# A nanobody against the twitching motility protein PilT

The binder covers a surface of helices and adjoining loops on the twitching motility protein PilT from Salinisphaera, where exposed nonpolar side chains lie beside charged ones.

The target sequence, possibly a single domain of the protein: MIIVDTNVIVAGLITHNPAAPTARLLDAVVSGQVRPLLSAALLDEYRAALLRPKIRKLHGLGEAQIDELLARIVHHAMWREPAASGSSAPDKGDNHLWDMLYAEPAATLVTGDLRLLDTPPFEARVVRVQDYDPDPH

The starting nanobody (VHH): EVQLVESGGGVVQPGGSLRLSCAASGSTFSRMYPAWYRQAPGKQRELVALIKPDGSIDSADSVKGRFTISRVNAKDTVYLQMNSLRPEDTALYYCYMLNIGRGRIAHYWGQGTLVTVSS

Predicted structure:
């Protein structure tokens, strides 16, 4: 089970290198090769980040195209709505990610945020994208 | 806009059954992601089950084997069949629908229907 942080989705969409780890993970999540955990909070965060003006200039997609991409991710995702864990992430805006990890302790969070990587809650698996392999063979 | 109307709540004895219904209006229901949530007194709201347009289901572990979500697109309706009810299933049950695409993401909530399981 995997949770994909917003910064990984953004990096995967804006990169010019289709072989980059972020691009490969995004393709796997959109195709259903990898089925992520997803919540309303995380989905809304994806949309907000992907539609920021600076980010839109980098990927060149309109709102309808972004919503179609997100619909593909939701279609394959495992939907979750965790209860508040009472634990605080290094940034309060990321508390919903900690809540998800407490609800699904076997999940791995994939993120590019060094603060999340350095301070995982309990013994949660928090890894960089290059350390996650969507095709283990 | 989309209106959600829940029905089927009530009082039932432990071990009993109830069927909840939620009808959507003004929507393209077949492309939506219907779900049921519940909130017990003093507790946080939790997902019970979600059904996708292709019929695949995500359910909470606490209800697997006892609760079944289903959809009938011709009626714009989602159902929750609740069997083997327990006192801990007592909650306000909310219909939820996620609509994605067509240039937006929209979250729709019903007002809730009360289920009480008591002897």
């Amino acid at each position: 089970m995997i949770i994909v942080d917003t910064n990984v989705i953004v990096a995967g969409l804006i990169t010019h290198n289709p072989a980059a780890p972020t691009a490969r993970l995004l393709d796997a999540v959109v195709s259903g090769q990898v089925r992520p955990l997803l919540s309303a909070a995380l989905l809304d965060e994806y949309r907000a980040a992907l539609l920021r003006p600076k980010i839109r200039k980098l990927h060149g997609l309109g709102e309808a195209q972004i919503d179609e991409l997100l619909a593909r991710i939701v279609h394959h995702a495992m939907w979750r709505e965790p209860a508040a864990s009472g634990s605080s992430a290094p940034d309060k805006g990321d508390n919903h990610l900690w809540d998800m990890l407490y609800a699904e302790p076997a999940a791995t969070l994939v993120t590019g945020d060094l603060r999340l990587l350095d301070t995982p809650p309990f013994e949660a698996r928090v890894v960089r994208v290059q350390d996650y392999d969507p095709d283990p063979h | 806009e989309v209106q959600l109307v829940e029905s089927g709540g009530g009082v039932v004895q432990p071990g009993g059954s109830l069927r909840l219904s939620c009808a959507a209006s003004g929507s393209t229901f077949s492309r939506m992601y219907p779900a049921w949530y519940r909130q017990a007194p003093g507790k946080q709201r939790e997902l019970v089950a979600l059904i996708k347009p292709d019929g695949s289901i995500d359910s909470a572990d606490s209800v697997k084997g006892r609760f079944t979500i289903s959809r009938v697109n011709a009626k714009d309706t989602v159902y929750l069949q609740m069997n083997s009810l327990r006192p801990e299933d007592t909650a306000l049950y909310y219909c939820y629908m996620l609509n994605i695409g067509r240039g937006r993401i929209a979250h729709y909530w019903g007002q809730g229907t009360l289920v009480t399981v008591s002897s």

All structures and outcomes here are computed rather than measured, so read every effect on binding as a prediction. Numbering is sequential along each chain and follows no antibody scheme.

At the start, the binder's Tyr37, Leu47, Leu50, Asp58 and Leu98 gather around Trp79 in a target loop. Of the nanobody's three variable loops, CDR1 and CDR2 meet a helix end at target His75, while CDR3 lies across helices bearing target Leu43, Arg47 and Asp67. Each design is made from, and compared with, the best so far, called the parent.

1. Gly103Arg, in CDR3, ranks far lower than the parent. The glycine backbone hydrogen-bonds to target Arg47, whereas the variant cannot be placed reliably. A long, positive side chain may crowd the loop or repel that arginine.

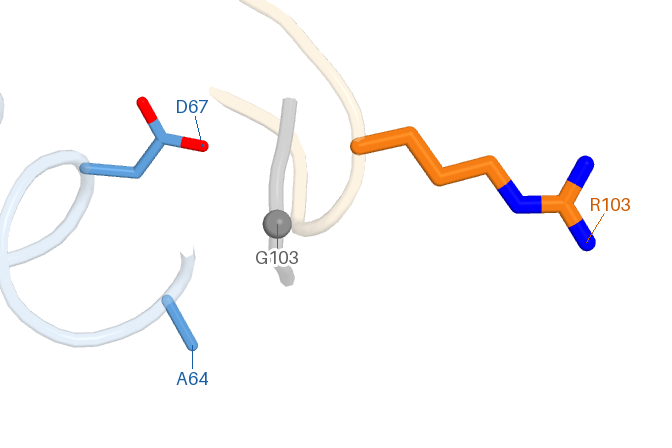
Gly103Arg near target Ala64 and Asp67, with the old residue gray, the new one orange and target residues blue. Here and below, any dashes link polar atoms that lie close in one sampled model; the text counts only contacts that most of the models share.

2. Gly103Asp puts the opposite charge at the same position and is predicted to bind more weakly. Aspartate could in principle pair with target Arg47, yet no dependable complex emerges. Since both charges lose, glycine's small size or backbone freedom probably matters more than charge.

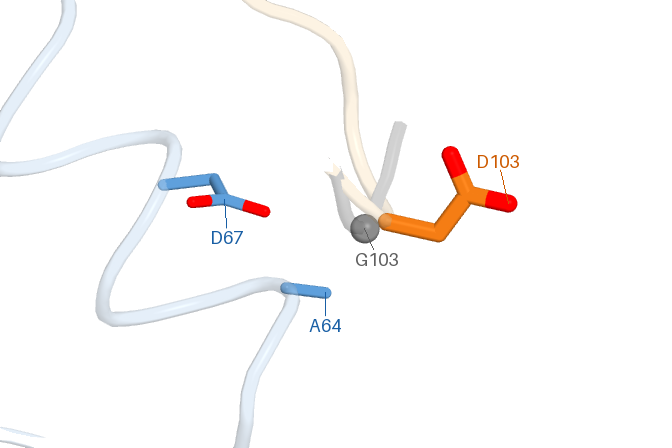
Gly103Asp with target Ala64 and Asp67.

3. Arg31His in CDR1 and Ile57Val in CDR2 together rank higher, and both are carried forward. Neither position holds a steady contact with the target before or after, so contacts do not explain the gain.

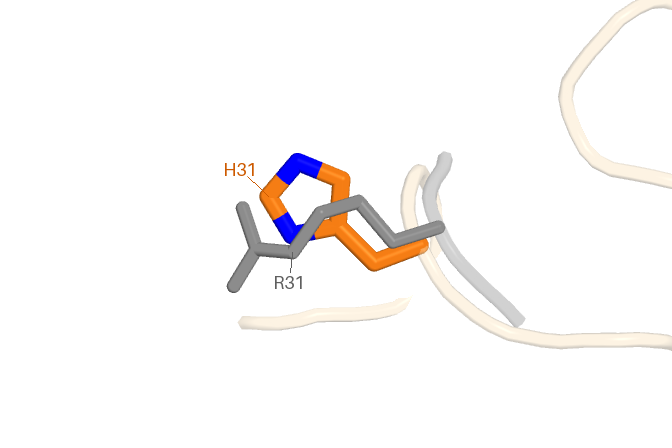
Arg31His, with no target residue near enough to draw.

4. With Leu50Tyr and Asp54Gln, both in CDR2, the nanobody is expected to be a weaker binder. In the parent, Leu50 rests against target Trp79 and Asp54 hydrogen-bonds to target His75. The variant's placement is uncertain, but either larger side chain could disturb that fit.

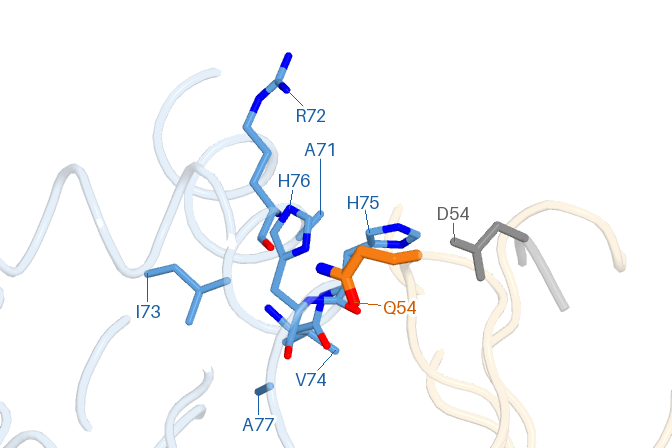
Asp54Gln laid onto the parent's pose, beside target residues Ala71 through Ala77.

5. Tyr33Phe, in CDR1, is far less likely to bind, by the model. The tyrosine lies against target Val74, and phenylalanine keeps its ring while dropping the hydroxyl. That contact does not account for so large a loss, and the variant offers no reliable complex to inspect.

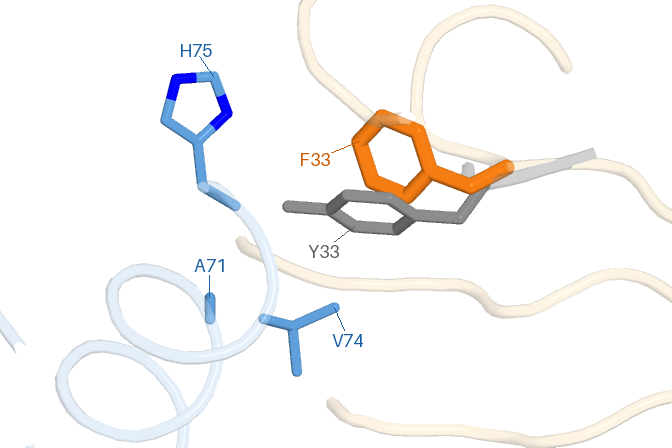
Tyr33Phe with target Ala71, Val74 and His75.

6. Phe29Pro, also in CDR1, ranks far lower. Phe29 has no lasting contact with the target, and the variant's binding position is unresolved. The effect may be indirect, since proline removes an aromatic ring and restricts the loop's backbone.

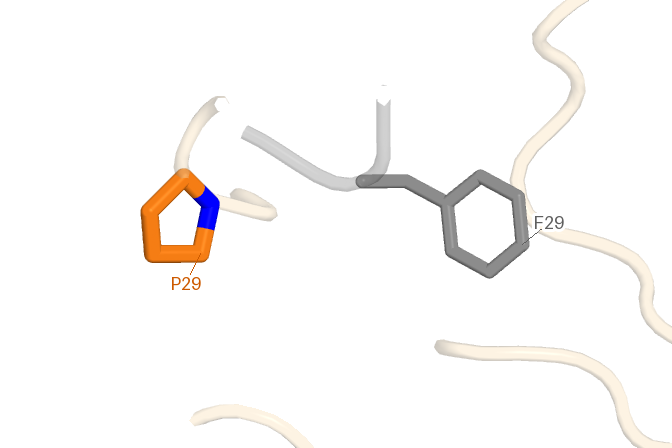
Phe29Pro laid onto the parent's pose, with no target residue in drawing range.

7. Lys52Glu in CDR2 with Ile105Arg in CDR3 is predicted to bind much more weakly. The parent's Lys52 hydrogen-bonds to the backbone of target Val74, His75 and Ala77, while its Ile105 lies against target Leu43 and Arg47. No trustworthy complex results, and either change could be responsible: glutamate cannot donate those hydrogen bonds, and arginine brings positive charge toward target Arg47.

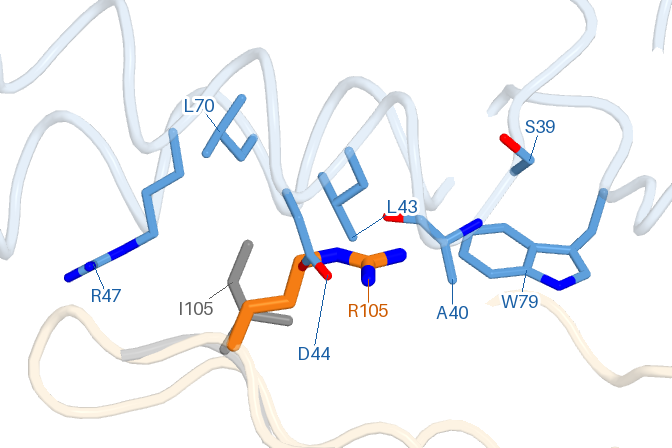
Ile105Arg laid onto the parent's pose, among target residues including Leu43, Asp44, Arg47 and Leu70.

8. Leu50Gly and Asp54Pro, in CDR2, give a design that ranks far lower. It has no well-defined placement, but glycine would remove the side chain that meets target Trp79, and proline the group that bonds to target His75. Together with design 4, this suggests that at least one of the original residues fits its site closely.

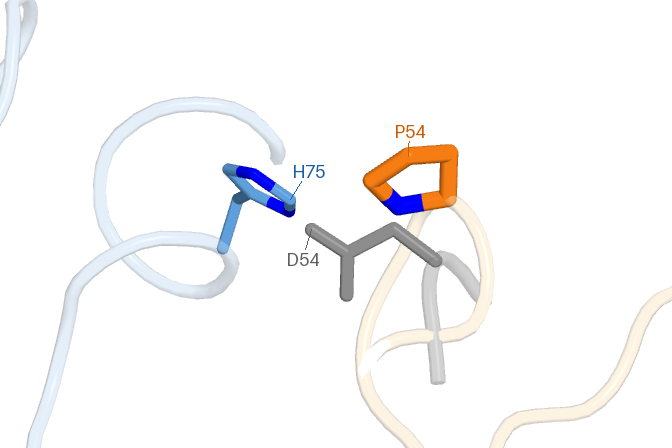
Asp54Pro beside target His75.

9. Asn99Gln and Ile105Thr, both in CDR3, yield a design predicted to bind more tightly, which becomes the parent. Position 99 has no steady target contact either way. Ile105 lies against target Leu43 and Arg47, whereas Thr105 stays against Arg47 and hydrogen-bonds to it and to target Asp67. The binder's Ile100 also shifts from target Asp67 and Val74 to Leu43 and Leu70. A small hydroxyl-bearing side chain plausibly suits this charged patch, though neither substitution is tested alone.

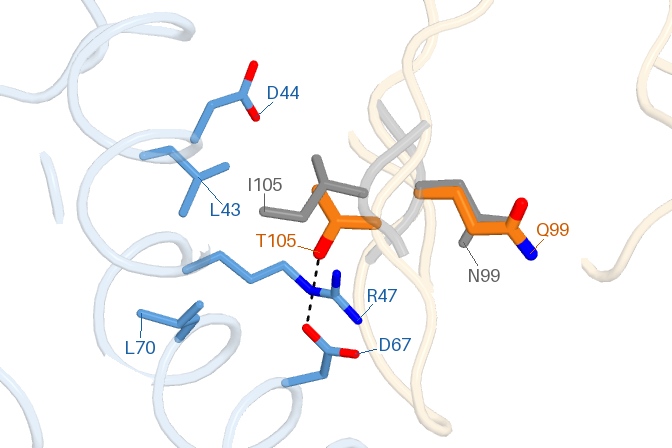
Ile105Thr and Asn99Gln with target Leu43, Asp44, Arg47, Asp67 and Leu70.

10. Asp58Asn, in CDR2, is less likely to bind, by the model. Asparagine keeps the hydrogen bond to the backbone of target Trp79 but loses aspartate's packing against target Met78 and Trp79. As the two are similar in size, the charge may help seat this side chain.

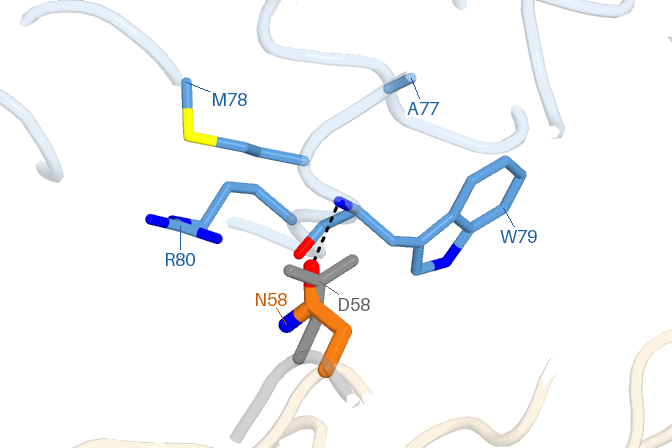
Asp58Asn beside target Ala77, Met78, Trp79 and Arg80.

11. Arg102Gly, in CDR3, ranks lower. The arginine only grazes target Glu68, and glycine has no steady contact. Losing a weak charge attraction, or loosening the loop, may be costly in this parent.

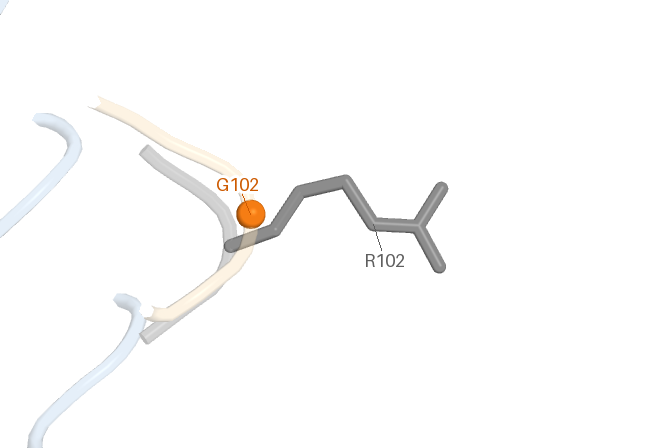
Arg102Gly, with no target residue close enough to show.

12. Tyr33Phe, Pro53Asp and Arg102Gly, one in each CDR, are expected to make a stronger binder, and all three are kept. Phe33 retains tyrosine's contact with target Val74 but loses the one with His75. Asp53 brushes target His75, where proline has no steady contact, and position 102 trades a glancing contact with target Glu68 for one with Asp67. The binder's His31 gains a hydrogen bond to target Glu68 and packing against Ala71, and its Lys52 gains a bond to the backbone of target Val74. Meanwhile, Ile100 leaves target Leu43, and Thr105 loses its packing against target Arg47 and its bond to Asp67. Two of these substitutions lose alone in designs 5 and 11, so their effects appear to depend on context. Pro53Asp is never isolated and cannot take sole credit.

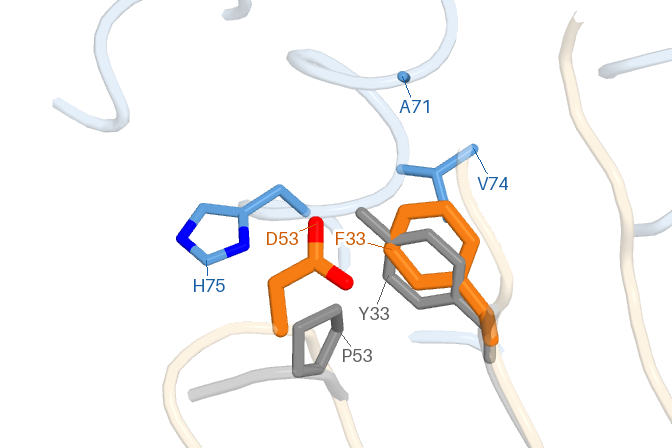
Tyr33Phe and Pro53Asp with target Ala71, Val74 and His75.

13. For Lys52Tyr in CDR2 with Arg104Gly in CDR3, predicted binding is much weaker. The parent's Lys52 bonds to the backbone of target Val74, His75 and Ala77, while its Arg104 only skims target Arg47 and Asp67. The variant cannot be positioned with confidence. Loss of the lysine's amino group would explain both this result and design 7, although each includes a second substitution.

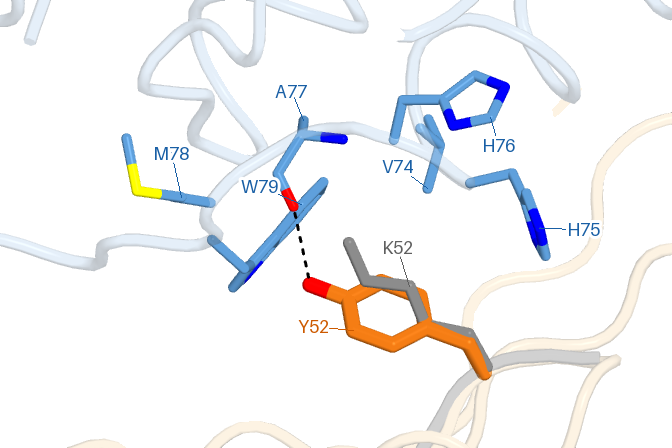
Lys52Tyr beside target residues Val74 through Trp79.

14. Met32Asn, in CDR1, ranks higher and joins the parent. Neither residue steadily touches the target, but the backbone of the binder's Gly103 gains a hydrogen bond to target Asp67. The benefit may come indirectly, through how the loops settle.

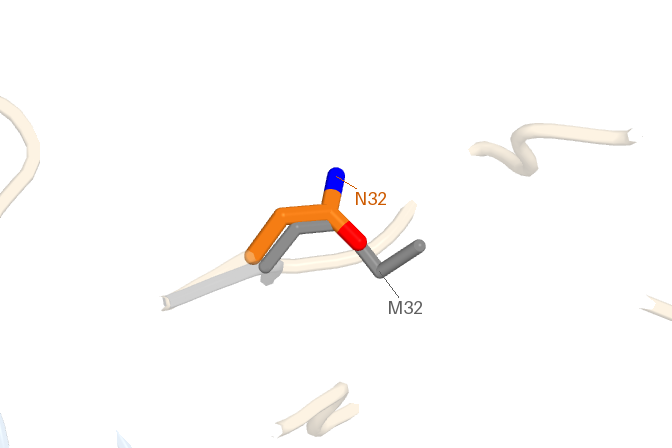
Met32Asn, with no target residue near enough to draw.

15. Phe29Pro, tried again in CDR1, ranks about the same as the parent and is not kept. Neither residue makes a lasting target contact. The contrast with design 6 suggests that the intervening substitutions, perhaps those at positions 32 and 33, make the loop more tolerant of proline.

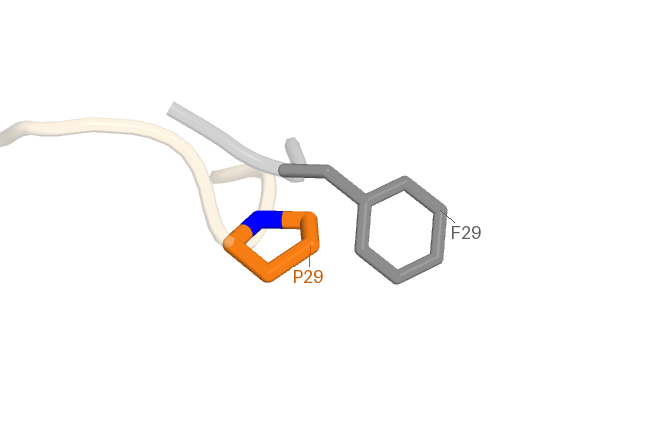
Phe29Pro, with no target residue in drawing range.

16. Ala106Asp, in CDR3, is predicted to bind more tightly and is carried forward. Position 106 has no steady target contact before or after, but its neighbors adjust. Ile100 gains packing against target Leu70, the Gly102 backbone bonds to target Asp67, and the Arg104 backbone switches from target Asp67 to Arg47. Aspartate may favor a loop shape that presents these backbone groups well.

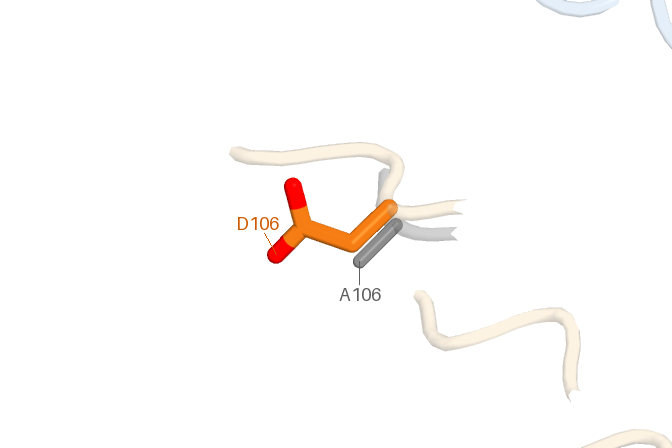
Ala106Asp, with no target residue close enough to show.

17. Gly103Ile, in CDR3, is expected to be a far weaker binder. Glycine's backbone bonds to target Arg47 and Asp67, whereas isoleucine holds no steady contact. The neighboring backbone bonds from Gly102 and Arg104 vanish too, as does the bond from Lys52 to target Val74, and the binder's Asp106 comes near the like-charged target Asp44. New contacts from Tyr37 to target Glu81 and from Ile100 to target Leu43 apparently do not compensate. Positive, negative and nonpolar replacements all lose here, suggesting that the loop's shape requires glycine.

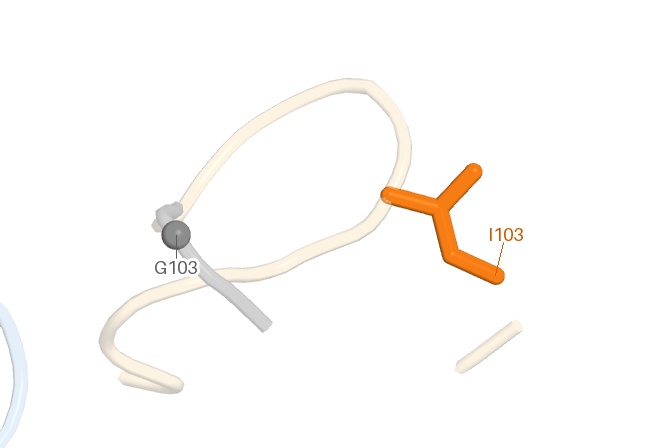
Gly103Ile, with the parent laid onto the new pose and no target residue near enough to draw.

Design 16 is the best overall, ranking far higher than the start with a confidently predicted interface. It carries Arg31His, Met32Asn, Tyr33Phe, Pro53Asp, Ile57Val, Asn99Gln, Arg102Gly, Ile105Thr and Ala106Asp.

Its sequence: EVQLVESGGGVVQPGGSLRLSCAASGSTFSHNFPAWYRQAPGKQRELVALIKDDGSVDSADSVKGRFTISRVNAKDTVYLQMNSLRPEDTALYYCYMLQIGGGRTDHYWGQGTLVTVSS

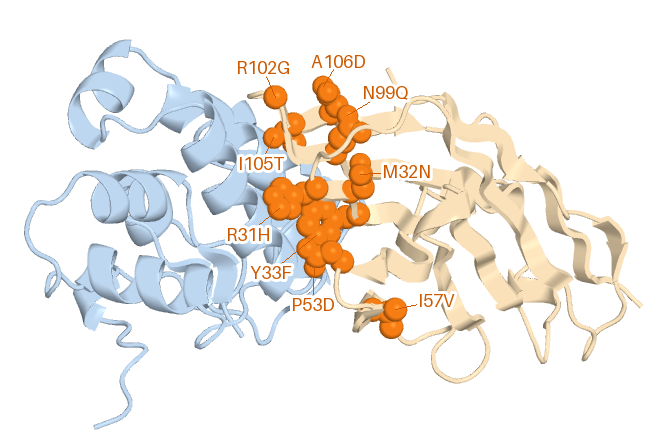
The whole final complex, with the target pale blue, the binder pale orange and side chains that differ from the start as orange spheres.

Against this target, the predictions favor a nonpolar center flanked by hydrogen bonds. The binder's Tyr37, Leu47, Leu50 and Leu98 surround target Trp79, with aspartate preferred over asparagine at nearby position 58. Its Phe33 and Ile100 cover the helix around target Val74. Lysine at 52 supplies a donor for the target backbone at that helix's end, Asp53 and Asp54 meet target His75, and His31 bonds to target Glu68.

At target Arg47 and Asp67, the predictions favor a close approach by the CDR3 backbone, with glycine at 103 and a small, polar threonine at 105. Asparagine at 32 and aspartate at 106 appear to help indirectly. They argue against adding a side chain at 103 and, less certainly because the substitutions come in pairs, against replacing Leu50, Lys52 or Asp54 or placing arginine at 105. Preferences at binder positions 29, 33 and 102 shift with the surrounding sequence, so they are best judged afresh in each parent.